The target is the mitochondrial 10 kDa heat shock protein, the co-chaperonin that helps Hsp60 fold other proteins.

Target sequence: MAAVKRFRPLLDRVLVQRLSPETKTKSGLVIPEKAQEKVNEAKVVAVGAGGRNKGGEVVPVSVTIGDTVLVPEYGGTKLKFDDEDYVLLRDGDILGTFNS

The binder is a nanobody, with this starting sequence: QVQLQESGGGLVQAGGSLRLSCAASGSKSGFSIMGWYRQAPGKEREFVAGITIVEKTKYADSVKGRFTISRDNAKNTVYLQMNSLKPEDTAVYYCAVSDFFAPSLSALDPDDFAYWGQGTQVTVSS

Structure prediction before any mutation:
Amino acid sequence: MAAVKRFRPLLDRVLVQRLSPETKTKSGLVIPEKAQEKVNEAKVVAVGAGGRNKGGEVVPVSVTIGDTVLVPEYGGTKLKFDDEDYVLLRDGDILGTFNS
Amino acid sequence: QVQLQESGGGLVQAGGSLRLSCAASGSKSGFSIMGWYRQAPGKEREFVAGITIVEKTKYADSVKGRFTISRDNAKNTVYLQMNSLKPEDTAVYYCAVSDFFAPSLSALDPDDFAYWGQGTQVTVSS
């Protein structure tokens, strides 16, 4: 019965969910865990309003909700919602975007 | 200056179908939650369907199995496919969006949505 938490990242923080590695071929054969690719691609699921520059102005984050991004292998704060893992990162730690 | 533009409403005979669209613009950050509400004359606005950025969905019991919500994140657009329409579905349909993240849609209410469209009329004749 616990209420689902509503989350808004503060400042230049970005919440992402890493994409799942493929565990099966398209034909349904199971890919052994050793052969599975590490996934450093993630979907942006929430963004903060932006950090502040030296002049006090808000600088919006560089990504948009729904983007697929490249993220570092380690770092950020791990969060769990409904038994799924998410990572909270700073905008500056995101390495790039795909197909923007 | 978030703007929501609804389209696809109109008059349809019972048993027919309509597809509503709502394009959202003016947000640099995009939207985590998108949904549809409706308001029939003399009634309070009621939830119809919602969808999260992780594609979790929720439907009002009165529309389950007949309506399907979907979204196109590249276009910042939410859709409502309405099949097997009944006269009781006659209402003004409003799209709504919010930028907070939630993994599911349980316990949503209208106050959770930051932005609303102006509404599109759907009329189902018997």

Residues are numbered sequentially along each chain, not by an antibody scheme. The site combines a basic stretch near the target's N-terminus (K5, R6, R8), a hydrophobic strand surface (L15, V45, F81, Y86) and a loop around T64 and I65. The nanobody's CDR3 covers the first two, while CDR1 and CDR2 meet the loop.

All structures and binding effects here are computed, and only experiments could confirm them. Each mutant is compared with the working design, the best so far.

## G30L

Where G30L is made, predicted affinity slips. In CDR1, G30 only grazes the target's T64 and I65. Leucine rests against I65 and forms a backbone hydrogen bond with it, but the binder's S29 loses its own. The larger residue seems to shift the loop, merely trading one bond for another.

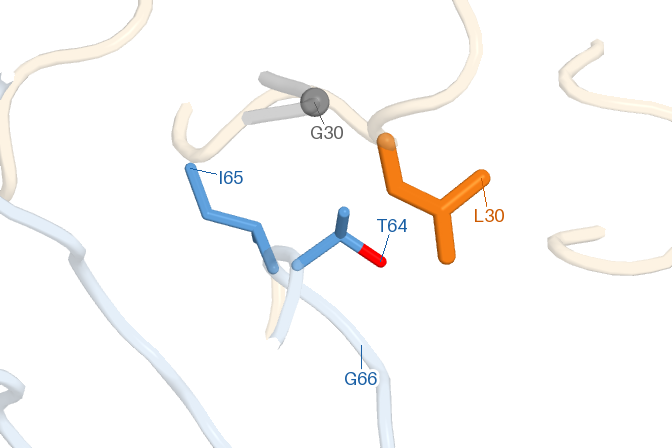
G30L near target T64, I65 and G66, with the old side chain gray, the new one orange and the target's residues blue. In every panel, a dashed line is a polar contact in that particular model; the text follows the consensus of the predictions, so the two can differ.

## S29D

With S29D, modelled binding deteriorates. Aspartate keeps this CDR1 position's backbone bond to the target's I65 and adds contact with V47. The contacts don't explain the decline, though a carboxylate may be a poor neighbor for valine.

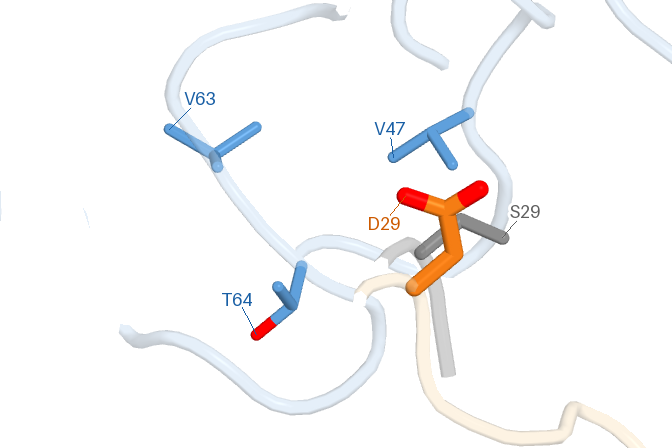
S29D beside target V47, V63 and T64.

## F101L, A102S, A107H

Predicted binding for the CDR3 mutant F101L/A102S/A107H is lower than for the working design. F101 lies against the target's L15, V45, F81 and Y86 and bonds backbone to backbone with F7. Leucine keeps none of this. S102 makes no lasting contact, and H107 swaps a backbone bond to target R6 for contact with V4. Losing the aromatic anchor is the likeliest cause, though it isn't isolated.

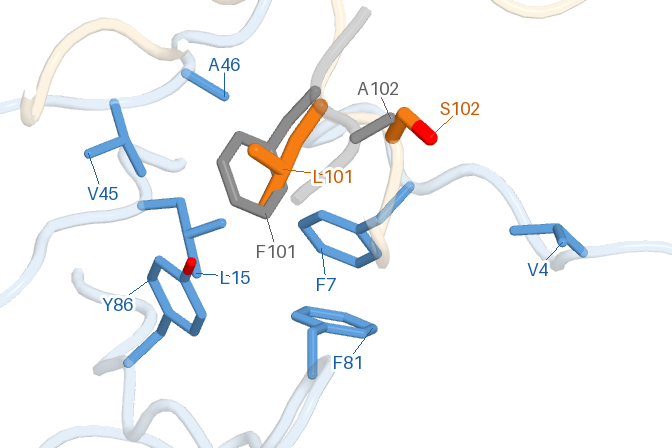
F101L and A102S with target F7, L15, V45, F81 and Y86.

## F101E, S104Y

F101E with S104Y sharply weakens predicted binding, and the mutant cannot be placed reliably on the target. Glutamate would put a charge on the hydrophobic patch, while tyrosine adds bulk where S104 just brushes target V4 and D82. Either could contribute.

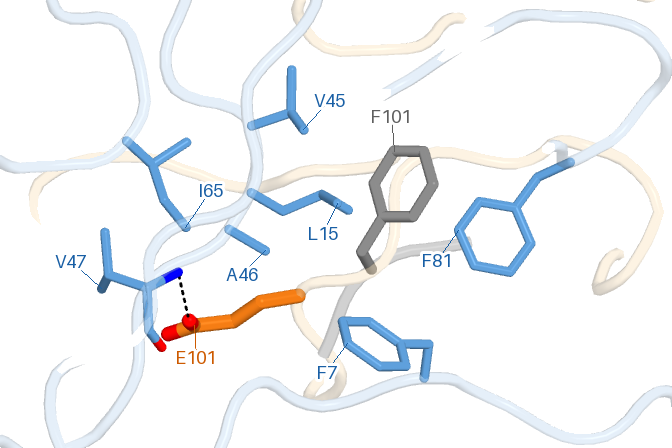
F101E with target F7, L15, V45 and F81.

## D99G, F100Y, A107S

For D99G, F100Y and A107S together, predicted binding heads steeply downward, leaving no trustworthy model of the complex. Glycine removes D99's salt bridge to target R8 and may loosen CDR3. The other substitutions add hydroxyls where F100 leans on R6 and R8 and where A107's backbone bonds to R6.

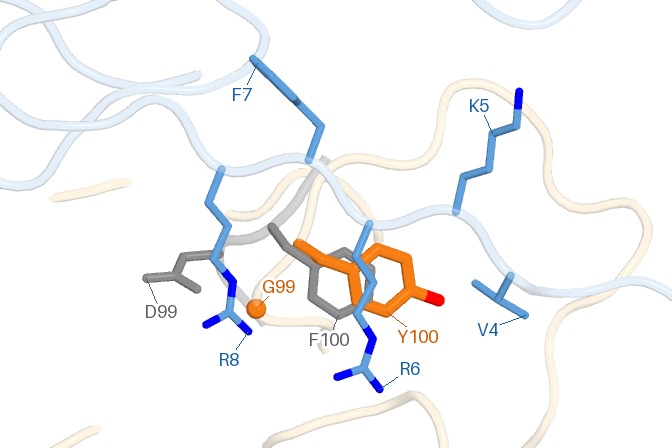
F100Y and D99G beside target K5, R6, F7 and R8.

## S29H, F31M, A107Y

Computed binding by the S29H/F31M/A107Y mutant resembles that of the working design. H29 keeps the backbone bond to target I65 and reaches V47, while M31 stays as peripheral as F31. Y107 gives up the R6 bond to lie against A3 and K5. Gains and losses may cancel, and the starting design stays.

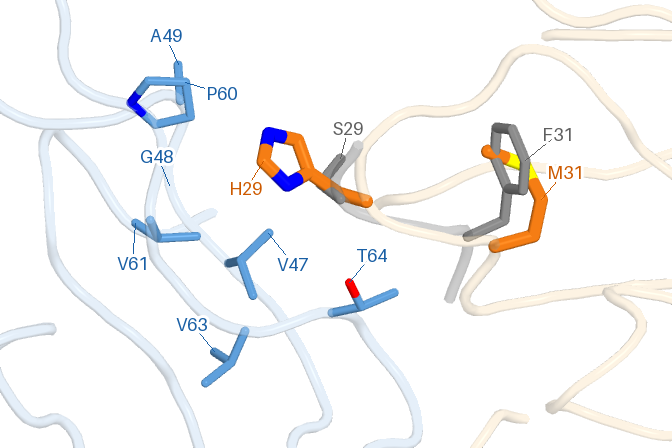
S29H and F31M near target V47, A49 and T64.

## S104D, A114D

Where S104D and A114D are made in CDR3, predicted affinity climbs. A114 has no stable partner, but aspartate forms a salt bridge with target R8. D104 makes no steady contact. Elsewhere in the binder, D109 pairs with target K5 and S32 settles against I65. A better charge match to the basic stretch plausibly explains the gain, and both substitutions join the working design.

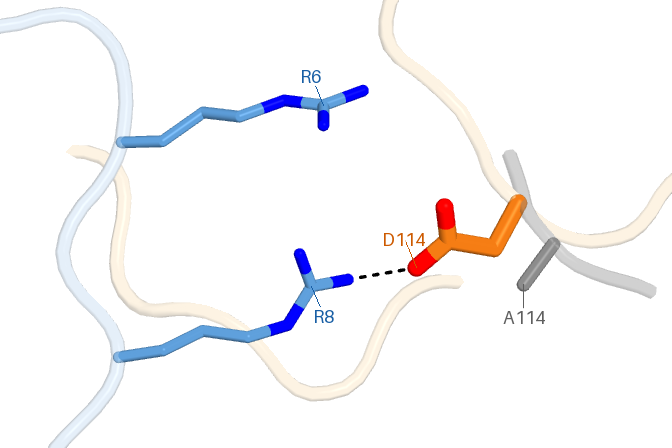
A114D with target R6 and R8.

## A107Y, F113K

With A107Y and F113K, modelled binding deteriorates badly, and no dependable binding arrangement emerges. Tyrosine at 107 was tolerated in an earlier combination, so suspicion falls on F113K. F113 has no steady target contact, but it may support CDR3's shape, and lysine brings positive charge toward a basic site.

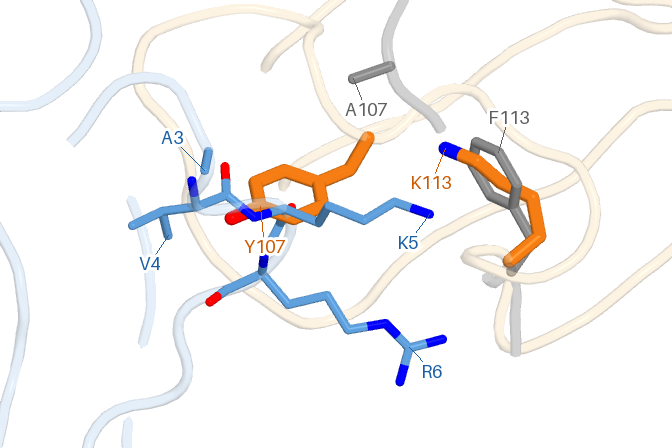
A107Y and F113K, laid onto the earlier design's pose, near target A3, V4, K5 and R6.

## S32D, F100V, D114E

Predicted binding for S32D/F100V/D114E is far lower than for the working design, with the complex left uncertain. S32 hydrogen bonds to the backbone of target V45 and sits against I65, a spot that may not suit a charge. Valine shrinks the surface F100 offers R6 and R8, and glutamate lengthens an acid already paired with R8. Their effects can't be separated.

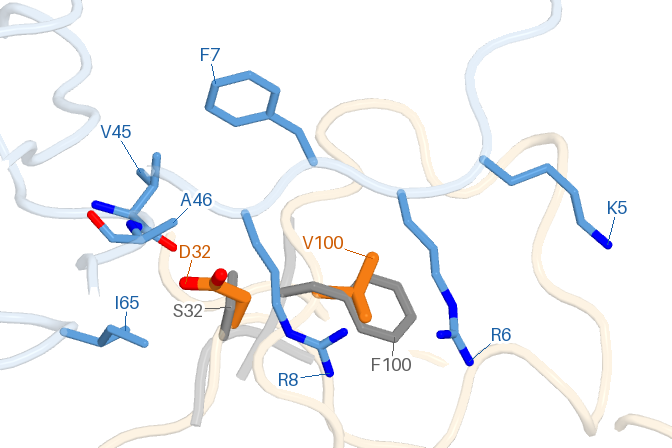
F100V and S32D, laid onto the earlier design's pose, with target R6, R8, V45 and I65.

## S29V, S32K

S29V with S32K greatly weakens predicted binding, and no convincing placement is found. Lysine replaces the small serine tucked against target V45 and I65, and branched valine could strain the CDR1 backbone where it bonds to I65. Crowding is plausible, but remains a guess.

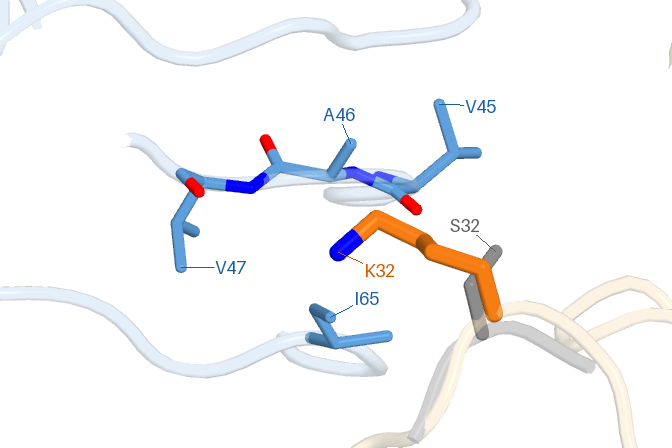
S32K, laid onto the earlier design's pose, near target V45, A46, V47 and I65.

## D99T, F100E

For D99T and F100E, the predicted direction is downward. E100 keeps contact with target R6 and R8 and forms salt bridges with both. However, T99 loses its bridge to R8, as does the binder's D114. The new acid apparently fails to compensate for the pairings lost around it.

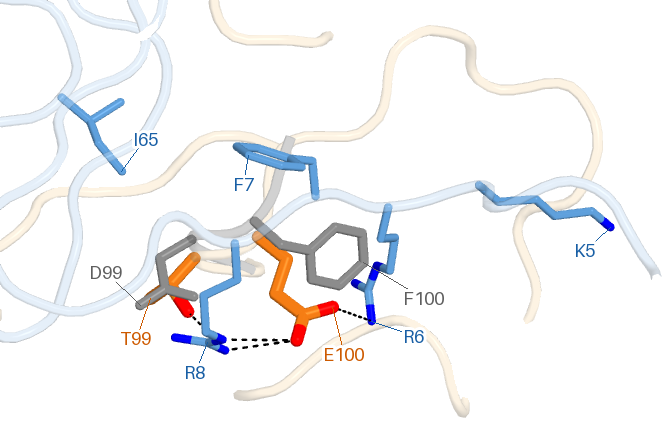
F100E and D99T with target R6, R8 and I65.

## A107L

Computed binding by the A107L mutant surpasses that of the working design. Alanine only skims target K5, whereas leucine lies against both A3 and K5. A lysine's long hydrocarbon stem offers a nonpolar surface, which leucine probably exploits. This substitution is carried forward.

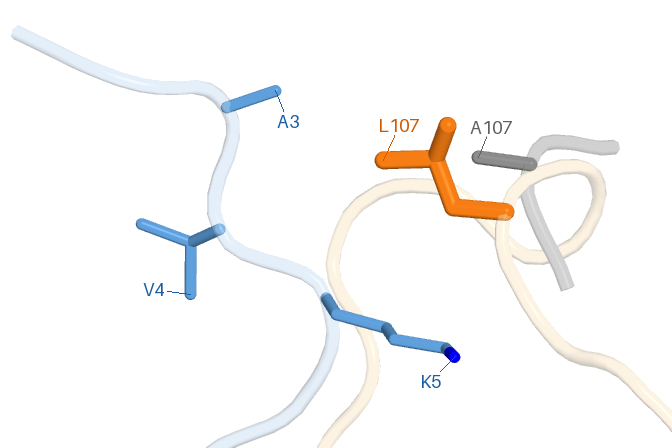
A107L against target A3, V4 and K5.

## D99Y

Where D99Y is made, predicted affinity falls. Tyrosine trades the salt bridge to target R8 for contact with I65. CDR1 rearranges too: the backbone bond to I65 passes from S29 to G30, and S32 loses its contact there. As a lone substitution, this is the clearest sign that aspartate suits position 99.

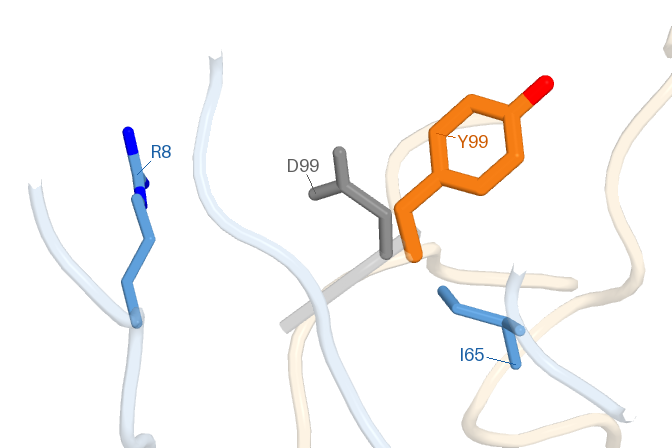
D99Y with target R8 and I65.

## S29R, D112E

With S29R and D112E, modelled binding declines. R29 keeps the backbone bond to target I65 and reaches V47 and A49, but comes close to the like-charged R8. In CDR3, E112 moves its salt bridge from target K5 to R6, and the binder's L108 and D109 also let go of K5. Either change could be costly.

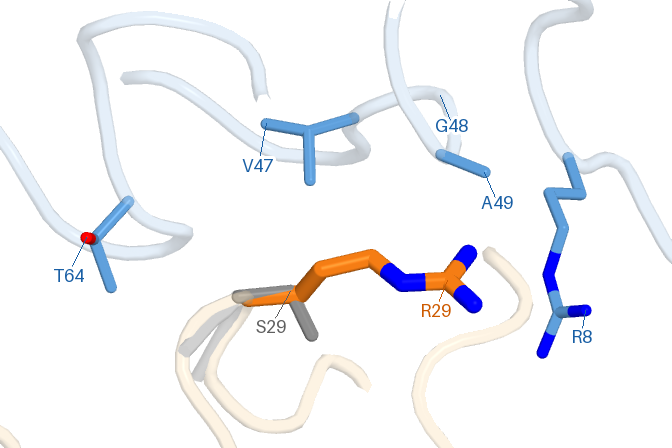
S29R near target R8, V47 and A49.

## S29R, S32A, D99Y

Predicted binding for S29R/S32A/D99Y is much lower than for the working design. R29 again reaches target V47 and A49 while approaching R8, which Y99 can no longer neutralize. A32 lacks the hydroxyl to bond with V45, and the binder's L108, D109 and D112 lose their hold on K5. Both CDR1 and CDR3 appear disturbed.

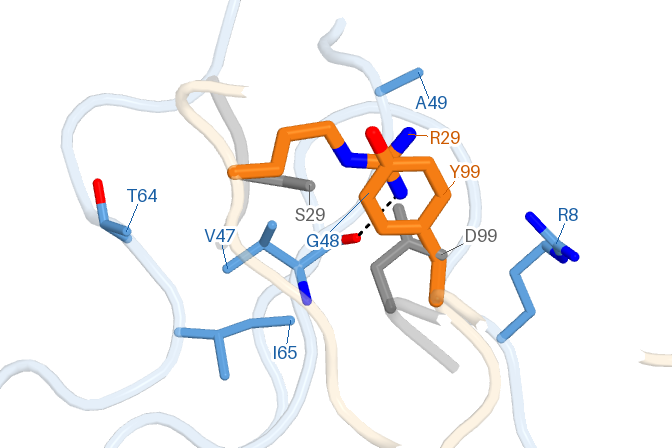
S29R and D99Y with target R8, V47, A49 and I65.

## D112E

D112E alone weakens predicted binding. Glutamate engages target R6 through a salt bridge and a backbone hydrogen bond, but leaves K5, as do L108 and D109. The binder's D104 also ends up near the like-charged target D82. One extra methylene seems enough to upset the cluster around K5, and could account for the decline with S29R/D112E.

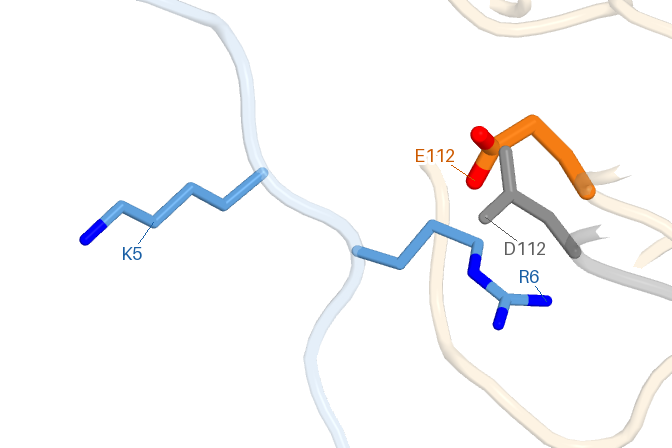
D112E with target K5 and R6.

## S29A, G30N, F31V

For S29A, G30N and F31V in CDR1, predicted binding goes sharply downward. N30 gains contact with target V47 and I65, but A29 loses the backbone bond to I65, and V31 remains marginal. The binder's S32, P103 and L108 lose contacts too, suggesting a shift across the interface.

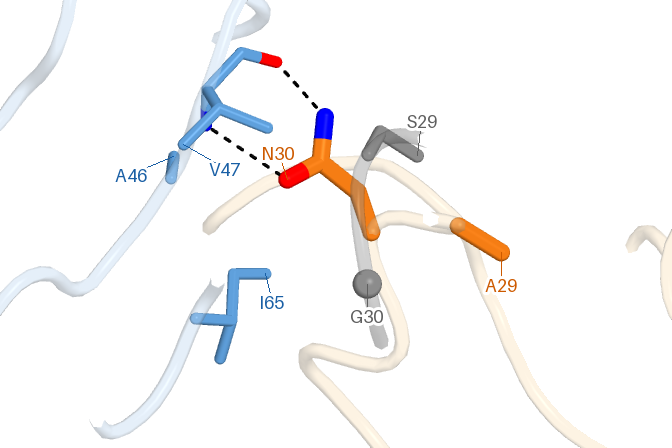
G30N and S29A, with the old binder laid onto the new pose, near target A46, V47 and I65.

## K28R, S29R, K58N

Computed binding by the K28R/S29R/K58N mutant exceeds that of the working design. K28 hardly meets target T64, while R28 makes a backbone hydrogen bond with it. R29 keeps the I65 bond and extends over V47 and A49, this time without crowding R8. Position 58, in CDR2, has no steady contact before or after. Fuller CDR1 contact may explain the gain, though no substitution is isolated. All three are kept.

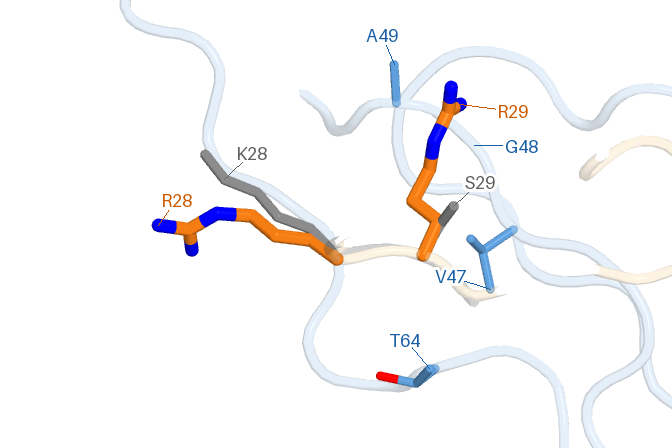
S29R and K28R with target V47, A49 and T64.

## What this target wants

The best design carries K28R, S29R, K58N, S104D, A107L and A114D. It is predicted to bind far better than the start, with a confidently modelled interface.

Final sequence: QVQLQESGGGLVQAGGSLRLSCAASGSRRGFSIMGWYRQAPGKEREFVAGITIVEKTNYADSVKGRFTISRDNAKNTVYLQMNSLKPEDTAVYYCAVSDFFAPDLSLLDPDDFDYWGQGTQVTVSS

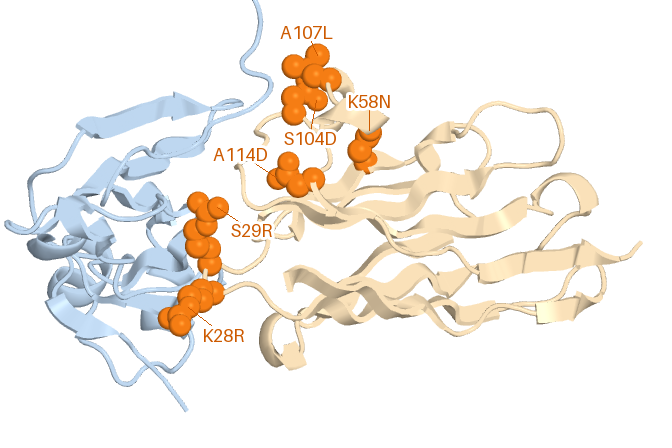
The whole final complex, with the target pale blue, the binder pale orange and side chains that differ from the start as orange spheres.

The predictions favor an aromatic anchor, F101, on the target's L15, V45, F81 and Y86, with F100 resting on R6 and R8. Around it they favor short acids: D99 and D114 for target R8, D109 for K5, and D112 for K5 and R6. Leucine at binder position 107 adds nonpolar contact with target A3 and K5.

In CDR1, they favor keeping position 29's backbone bond to target I65, glycine at 30 and a small hydrogen-bonding serine at 32. Arginines at 28 and 29 fit in the combination that has both.

They disfavor removing the acid at 99, lengthening the one at 112, aspartate at 29 and leucine at 30. Replacing S32, F100, F101 or F113 also looks risky, though these were only changed alongside other residues. A new contact deserves caution whenever it costs established ones nearby.